The target was the leucine-responsive regulatory protein of Pseudomonadota: MQLDDFDKKILELMQKNSRIPTETIAEQIGLSTSAVQRRLKKMREEKVILNEIVVVAPQYLTHTMTFIAGMEIERDNYEVLARFKAWAKAKDNIQQIYYVTGQVDLMIVVTAADAVAYDAFIELLMQENPQIQRVKTHVVLDKPKQSFYVPLKEAQQ

The starting binder was a nanobody: QVQLVESGGRLVQTGGSLRLSCAASGDTLSIYRMGWFRQAPGKEREFVAAINWDDGRTYYADSVAGRFTISRDNAKNTVALQMNSLKPEDTAIYYCAARLRELSTGTRSYWGQGTQVTVSS

The two are predicted to dock like this:
């Protein structure tokens, strides 16, 4: 699907607040409400908008600690990485998985109740994925910004 | 650096028993867990058993629970795997593994070269 300037303006607003009323979007970008609704429907159907989620205040969650782990894998082909990705996708406490360049091959973001629970999870991960040779962990002390926002504009300022 | 050397793999008959041994050498003070994995032809390497170095807790894959026993030798830096009631599906290369803590909150695995276990029908 190719995006026009109106689609991009809609996506700018939606990325910051997906509950923004379509009437408010329409007023701000100069379209009718029905035109905005039609564009949003198409963008969801065409997988331009992949997901809409909520962010929960941490005091209402049980996995209040976050860990960022860099992982070195046994140098092998894409097949080794695909098997780990499939295993990891089934684990709710793995929030994010990144294939990266540099000294590590993967970075994952893991939630856990505490350091003991995290350590047990890494042990399970390495036990079930012996191709993971080394895990380097960073404990997240604070999360001053968590965002999926990506600017679409050079013309939008 | 840690080096692991397995021994004891051989041909045995179905229902037989076998004891594998693994000796660790080098910078062994940071080892906190040792164990065994196996890889049959055409299959992925899979977990078999592990033992914690500090408290001696043991862990087993479901496929070997009740038949295999992992232990650590009172003679330093050695683990053993006692395999009883062996089945043809236990045929594999058995690898010793050691899990180490690194100072910068790292965790690392070292592996032996493997020892072949063949269970004939």

The site combined a helical surface, including target residues E123, M126 and Q127, with a loop around P130 and a strand running from Q133 to T137. The nanobody's CDR3 paired with that strand through backbone hydrogen bonds, its CDR1 reached E123, and its framework covered Q127 and P130. Numbering runs sequentially along each chain, without an antibody scheme.

All structures and binding outcomes here were computed, and none was measured. Each design was built on the best so far, the incumbent, and compared with it.

The first design, L29E/R108Y, made the modelled interaction much weaker, with no reliable pose. Binder L29 had made no lasting contact, while R108 had lain against the target's R134 despite their shared positive charge. Removing that apparent clash brought no benefit here, though either swap could have caused the loss.

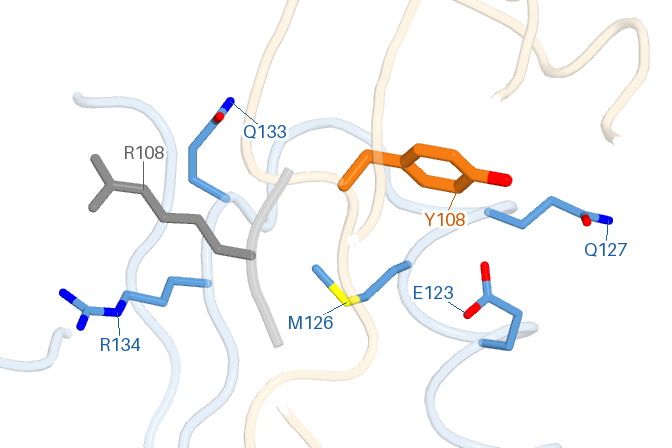
R108Y overlaid on the earlier pose near target Q133 and R134, with the old side chain gray, the new one orange and target residues blue. In every panel, a dashed line is a polar contact in that particular model; only those that persist from model to model count as bonds in the text.

Y32N/T107V was expected to hurt. The binder's Y32 had hydrogen-bonded to target E123, which the shorter asparagine only grazed. Valine kept threonine's packing on target M126 and its backbone bond to V135, so the visible loss was in CDR1.

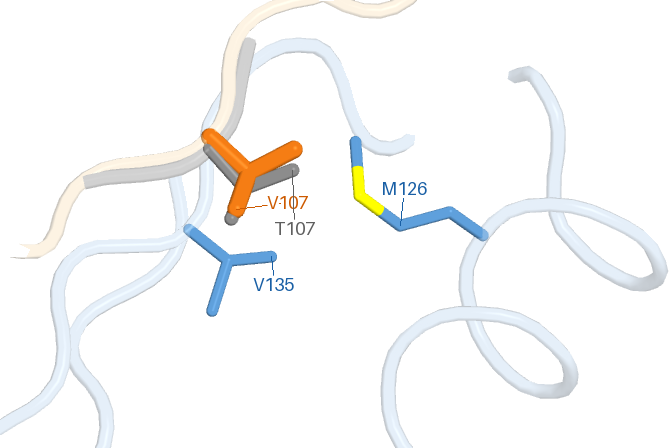
T107V beside target M126 and V135.

With E102Y/T107S, predicted binding fell sharply and the model could not place the nanobody with confidence. Tyrosine removed the charge behind binder E102's salt bridge to target R134, and serine offered less surface to M126. Either change could have loosened CDR3.

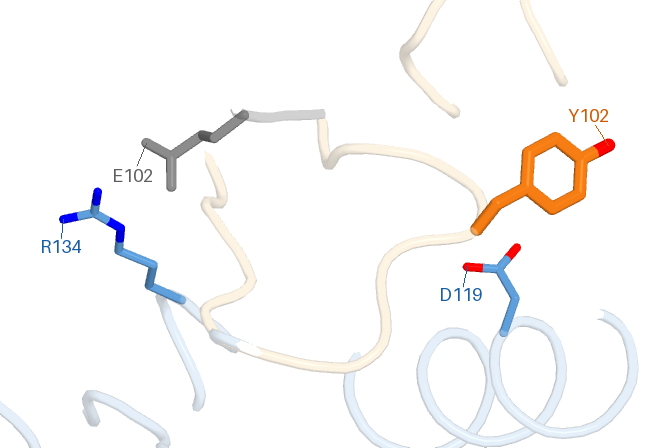
E102Y superimposed on the earlier pose, with target D119 and R134.

Y32F/T107I left the modelled interaction about the same. Without a hydroxyl, phenylalanine lost the hydrogen bond to target E123, and binder T105 also lost its backbone bond to T137. Isoleucine preserved the contacts with M126 and V135. Its larger hydrophobic surface may have offset the losses, but the starting design remained the incumbent.

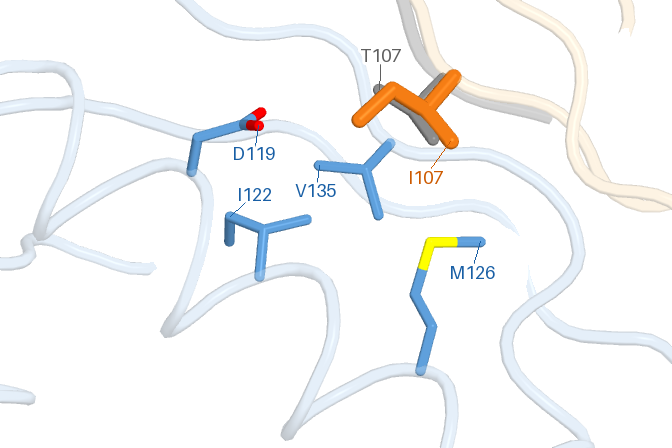
T107I among target D119, I122, M126 and V135.

R99K/E102M was predicted to hurt badly and gave no dependable pose. Binder R99 had both formed a salt bridge with target E123 and packed on M126. Lysine kept the charge but lacked arginine's reach and flat guanidinium group, while methionine could not replace E102's salt bridge to R134.

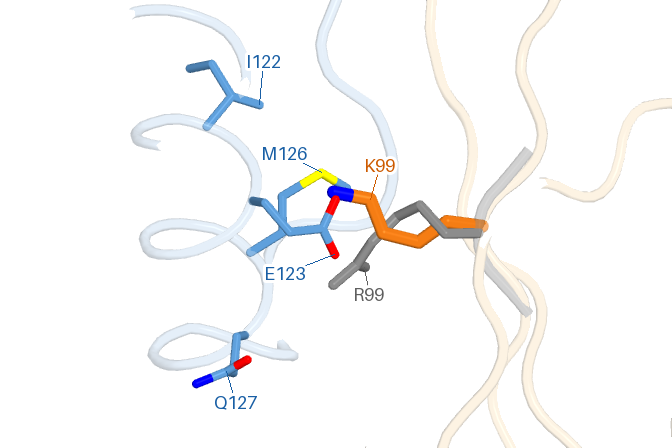
R99K placed on the earlier pose near target E123 and M126.

The modelled interaction got stronger with G106E/T107I, which became the incumbent. Binder G106 had only brushed the target strand, whereas glutamate formed salt bridges with R134 and K136 and packed along K136. Isoleucine still met M126 and V135.

An acid suited this basic stretch, a plausible reason for the gain, although the two swaps were not separated. Elsewhere, the binder gave up the salt bridges from R101 to target D119 and from E102 to R134, along with T105's side-chain bond to the backbone of T137.

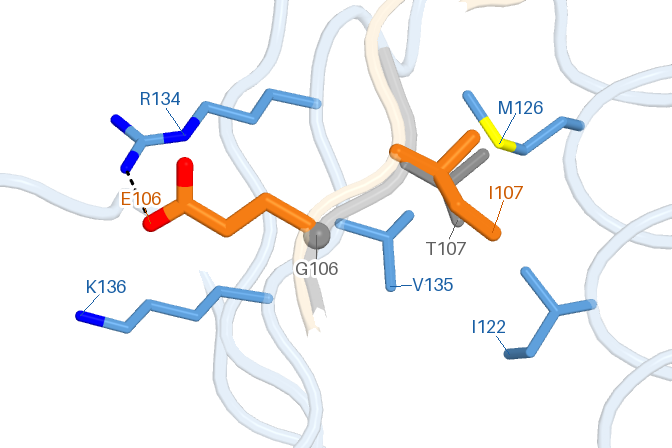
G106E and T107I with target M126, R134, V135 and K136.

R99S/E106Y weakened the modelled interaction greatly, leaving the pose uncertain. Serine was too short and uncharged to take over binder R99's contacts with target E123 and M126, and tyrosine removed the acid facing R134 and K136. Charge pairing with both helix and strand was sacrificed at once.

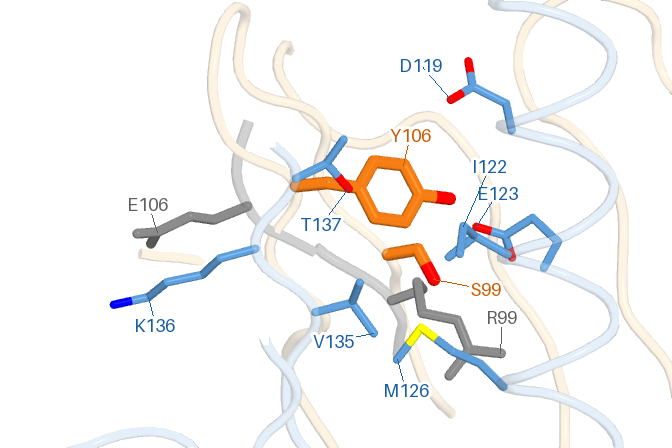
R99S and E106Y with target E123, M126 and K136.

I107F/R108N was expected to hurt. Phenylalanine extended the packing from target M126 to D119, I122 and V135, and asparagine added a hydrogen bond to R134. Salt bridges also appeared from binder R45 to target E74 and from R101 to D119. The contacts did not explain the decline: a busier interface was not a better one.

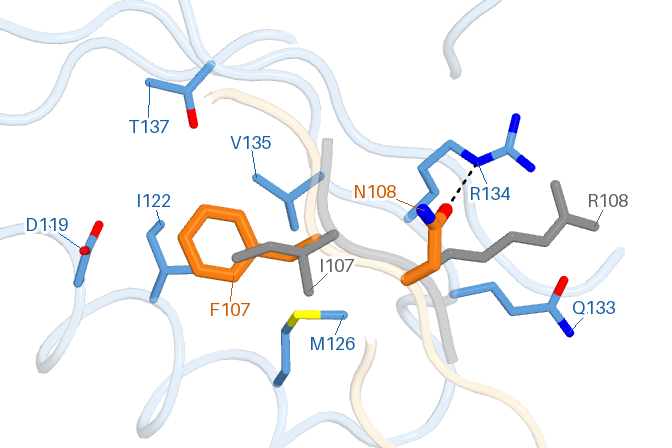
I107F and R108N near target I122, M126, R134 and V135.

T105V/I107L also made the modelled interaction weaker. The backbone bonds to target T137 and V135 survived, leucine reached I122 as well as M126, and binder R101 regained its bridge to D119. No lost contact accounted for the result. One possibility is that leucine, which branches farther from the backbone, favored the strand shape less than isoleucine did.

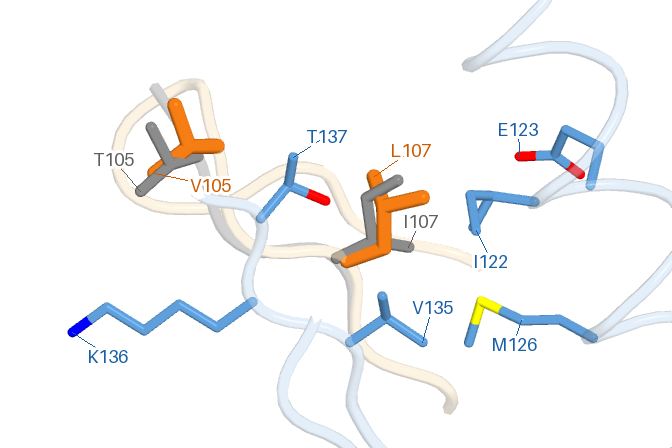
T105V and I107L alongside target I122, M126, V135 and T137.

Predicted binding dropped with Y32F/R33H. Phenylalanine no longer held target E123, and histidine, shorter than arginine and mostly neutral, scarcely reached it. The unchanged binder R99 lost its salt bridge to E123 too. Since Y32F had been tolerated in another pairing, the wider loss of partners for this acid was the likelier cause.

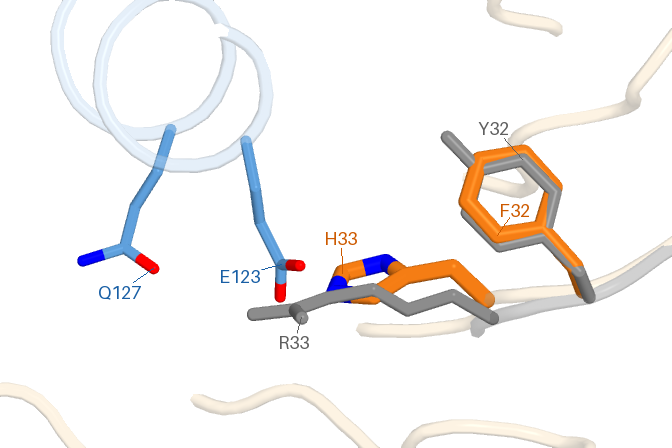
Y32F and R33H with target E123 and Q127.

R101I/I107K was expected to hurt a great deal. Binder R101 had been only marginally in touch with target D119, and isoleucine made no stable contact. Lysine kept the M126 packing and V135 backbone bond and added salt bridges to D119 and E123, but Y32 lost its bond to E123. A charge beside hydrophobic M126 may have cost more than those bridges returned, though R101I could have contributed.

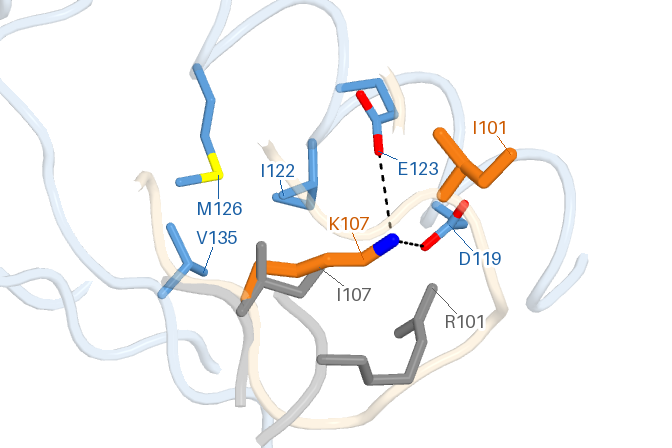
R101I and I107K near target D119, E123 and M126.

The modelled interaction became far weaker with I107L/R108Y, and no trustworthy pose emerged. The swaps altered the binder side chains resting on target M126 and R134. Leucine had allowed a bound pose earlier, whereas tyrosine at 108 had already accompanied a collapse, so suspicion fell more on the tyrosine.

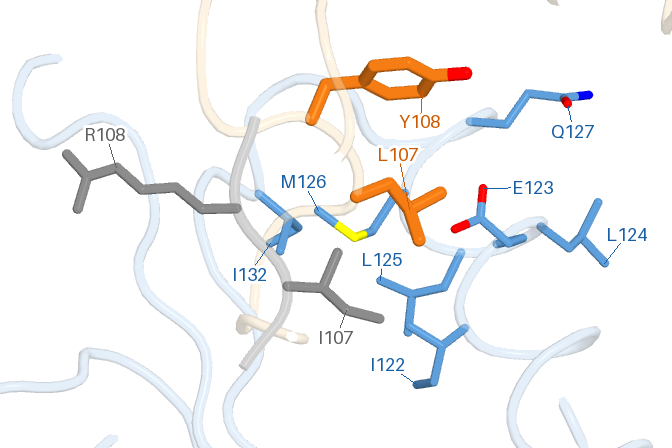
I107L and R108Y overlaid on the earlier pose, with target I122, E123 and M126.

R33N/R99G cut predicted binding severely. Both binder arginines had formed salt bridges with target E123, and R99 had also leaned on M126. Neither replacement kept a lasting contact, and Y32's hydrogen bond disappeared with them. This reinforced the inference that E123 and its partners anchored the complex.

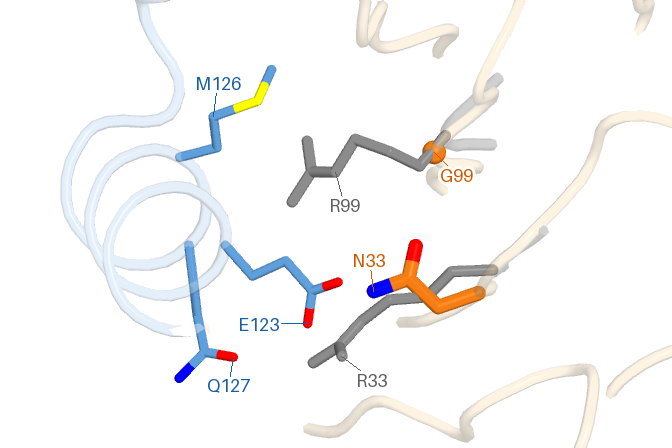
R33N and R99G with target E123, M126 and Q127.

Y32R/E106Q made no clear difference to the modelled interaction, and the incumbent stayed. Arginine traded the tyrosine's contact with target E123 for a salt bridge to D119, which binder R101 also engaged. Glutamine lost the strand's salt bridges but hydrogen-bonded to R134 and still packed on K136. Either a neutral polar residue sufficed at 106, or the new bridges compensated.

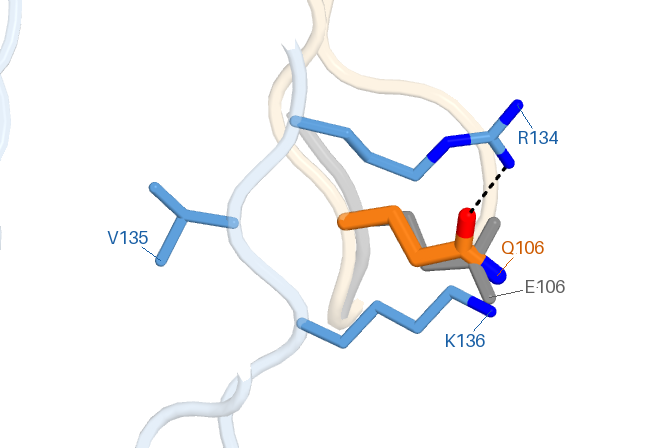
E106Q beside target R134, V135 and K136.

E102L/R108Y was predicted to hurt heavily, and the model found no convincing pose. Binder E102 had no regular target contact in this incumbent, while R108 packed on R134. That pointed again to tyrosine at 108. However, every replacement of E102 had also come with a collapse, so a role in shaping CDR3 remained possible.

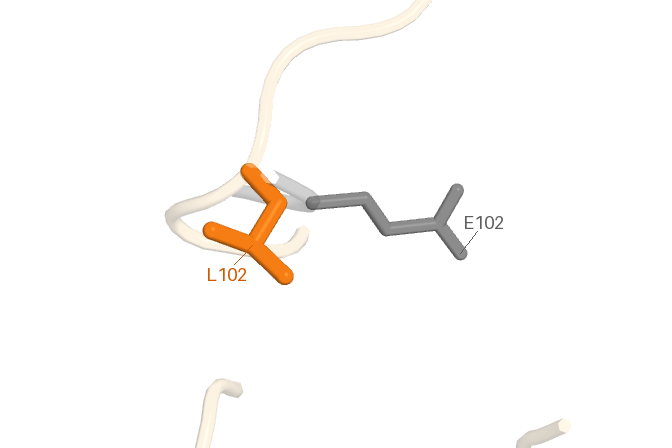
E102L superimposed on the earlier pose, with no target residue near enough to draw.

With Y32D/S109D, the modelled interaction got much weaker and the pose was unresolved. Aspartate at binder position 32 replaced a hydrogen-bond donor to target E123 with a like charge. Binder S109 had paired with Q133 through the backbone, and an acid there may have sat poorly among the nearby carbonyl oxygens.

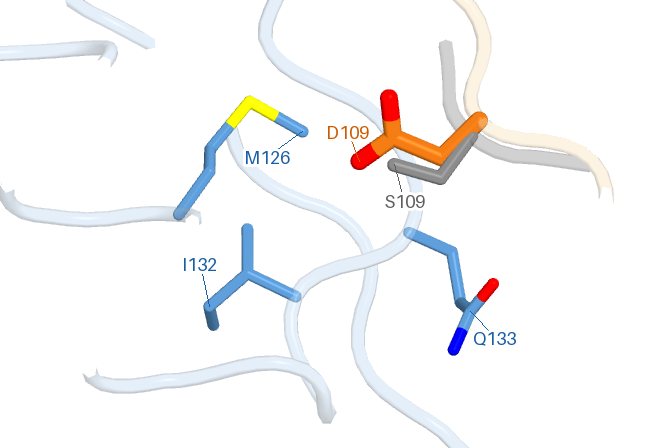
S109D placed on the earlier pose near target M126, I132 and Q133.

L103S/S109R was expected to help, and it became the incumbent. Binder position 103 had no sustained target contact before or after. Arginine at 109 kept the backbone bond to Q133, packed on M126 and P130, and hydrogen-bonded to the backbone of target M126, N129, P130 and I132. Binder E106 and I107 also gained packing on R134 and V135, respectively.

Where a helix ends and the chain turns, exposed carbonyl oxygens suit a positive side chain rich in hydrogen-bond donors. The arginine was therefore the likelier source of the gain, though L103S may have affected the loop.

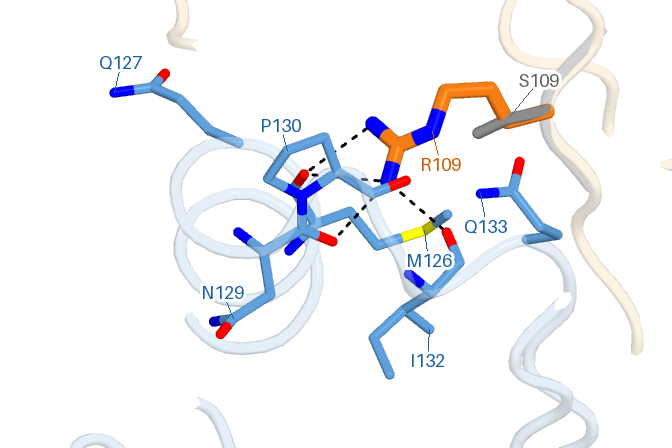
S109R with target M126, N129, P130, I132 and Q133.

R33K/R108K left predicted binding essentially unchanged and was not carried forward. Lysine at binder position 33 kept the salt bridge to target E123, though not the packing. At 108, it lay against R134 much as arginine had, like charge included. Both positions appeared to accept either long, basic side chain.

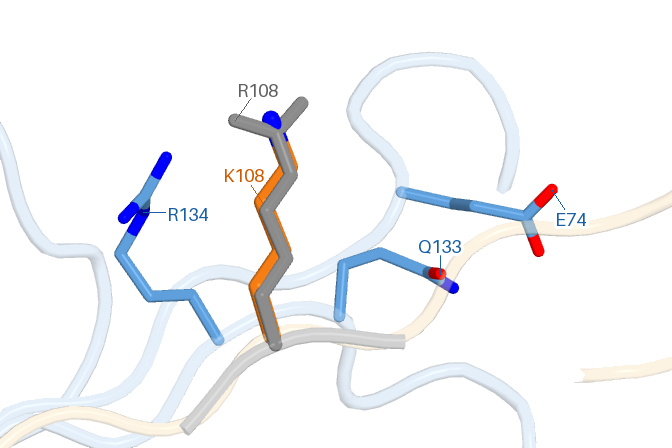
R108K near target E74, Q133 and R134.

The best design overall carried L103S/G106E/T107I/S109R. It had a confidently modelled interface and far stronger predicted binding than the start. Its sequence was: QVQLVESGGRLVQTGGSLRLSCAASGDTLSIYRMGWFRQAPGKEREFVAAINWDDGRTYYADSVAGRFTISRDNAKNTVALQMNSLKPEDTAIYYCAARLRESSTEIRRYWGQGTQVTVSS

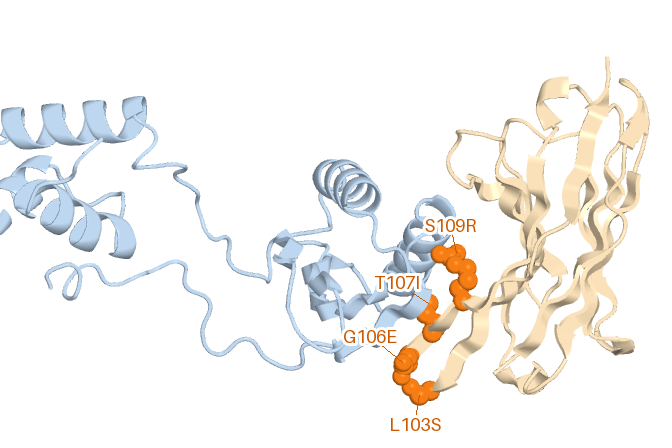
The final complex, with the target pale blue, the binder pale orange and the side chains changed from the start as orange spheres.

For this target, the predictions favored a CDR3 that pairs with the exposed strand, with backbone bonds from binder positions 105, 107 and 109 to target T137, V135 and Q133. Along it, they favored glutamate or perhaps glutamine at 106 facing R134, isoleucine at 107 against M126, arginine or lysine at 108, and arginine at 109 reaching the backbone around P130.

On the helix, they favored surrounding target E123 with arginine at binder position 99, arginine or lysine at 33, and a more replaceable tyrosine at 32. The unchanged framework completed the interface: binder F37, R45, F47 and W111 covered the patch formed by Q127 and P130, and E44 paired with target R83.

The predictions argued against stripping E123 of its basic partners, putting acids at 32 and 109, placing tyrosine at 108, or replacing E102 with a hydrophobic residue. Designs with leucine, phenylalanine or lysine at 107 also fared worse, even when they gained contacts. Because the swaps always came in pairs, these preferences for single positions remain inferences.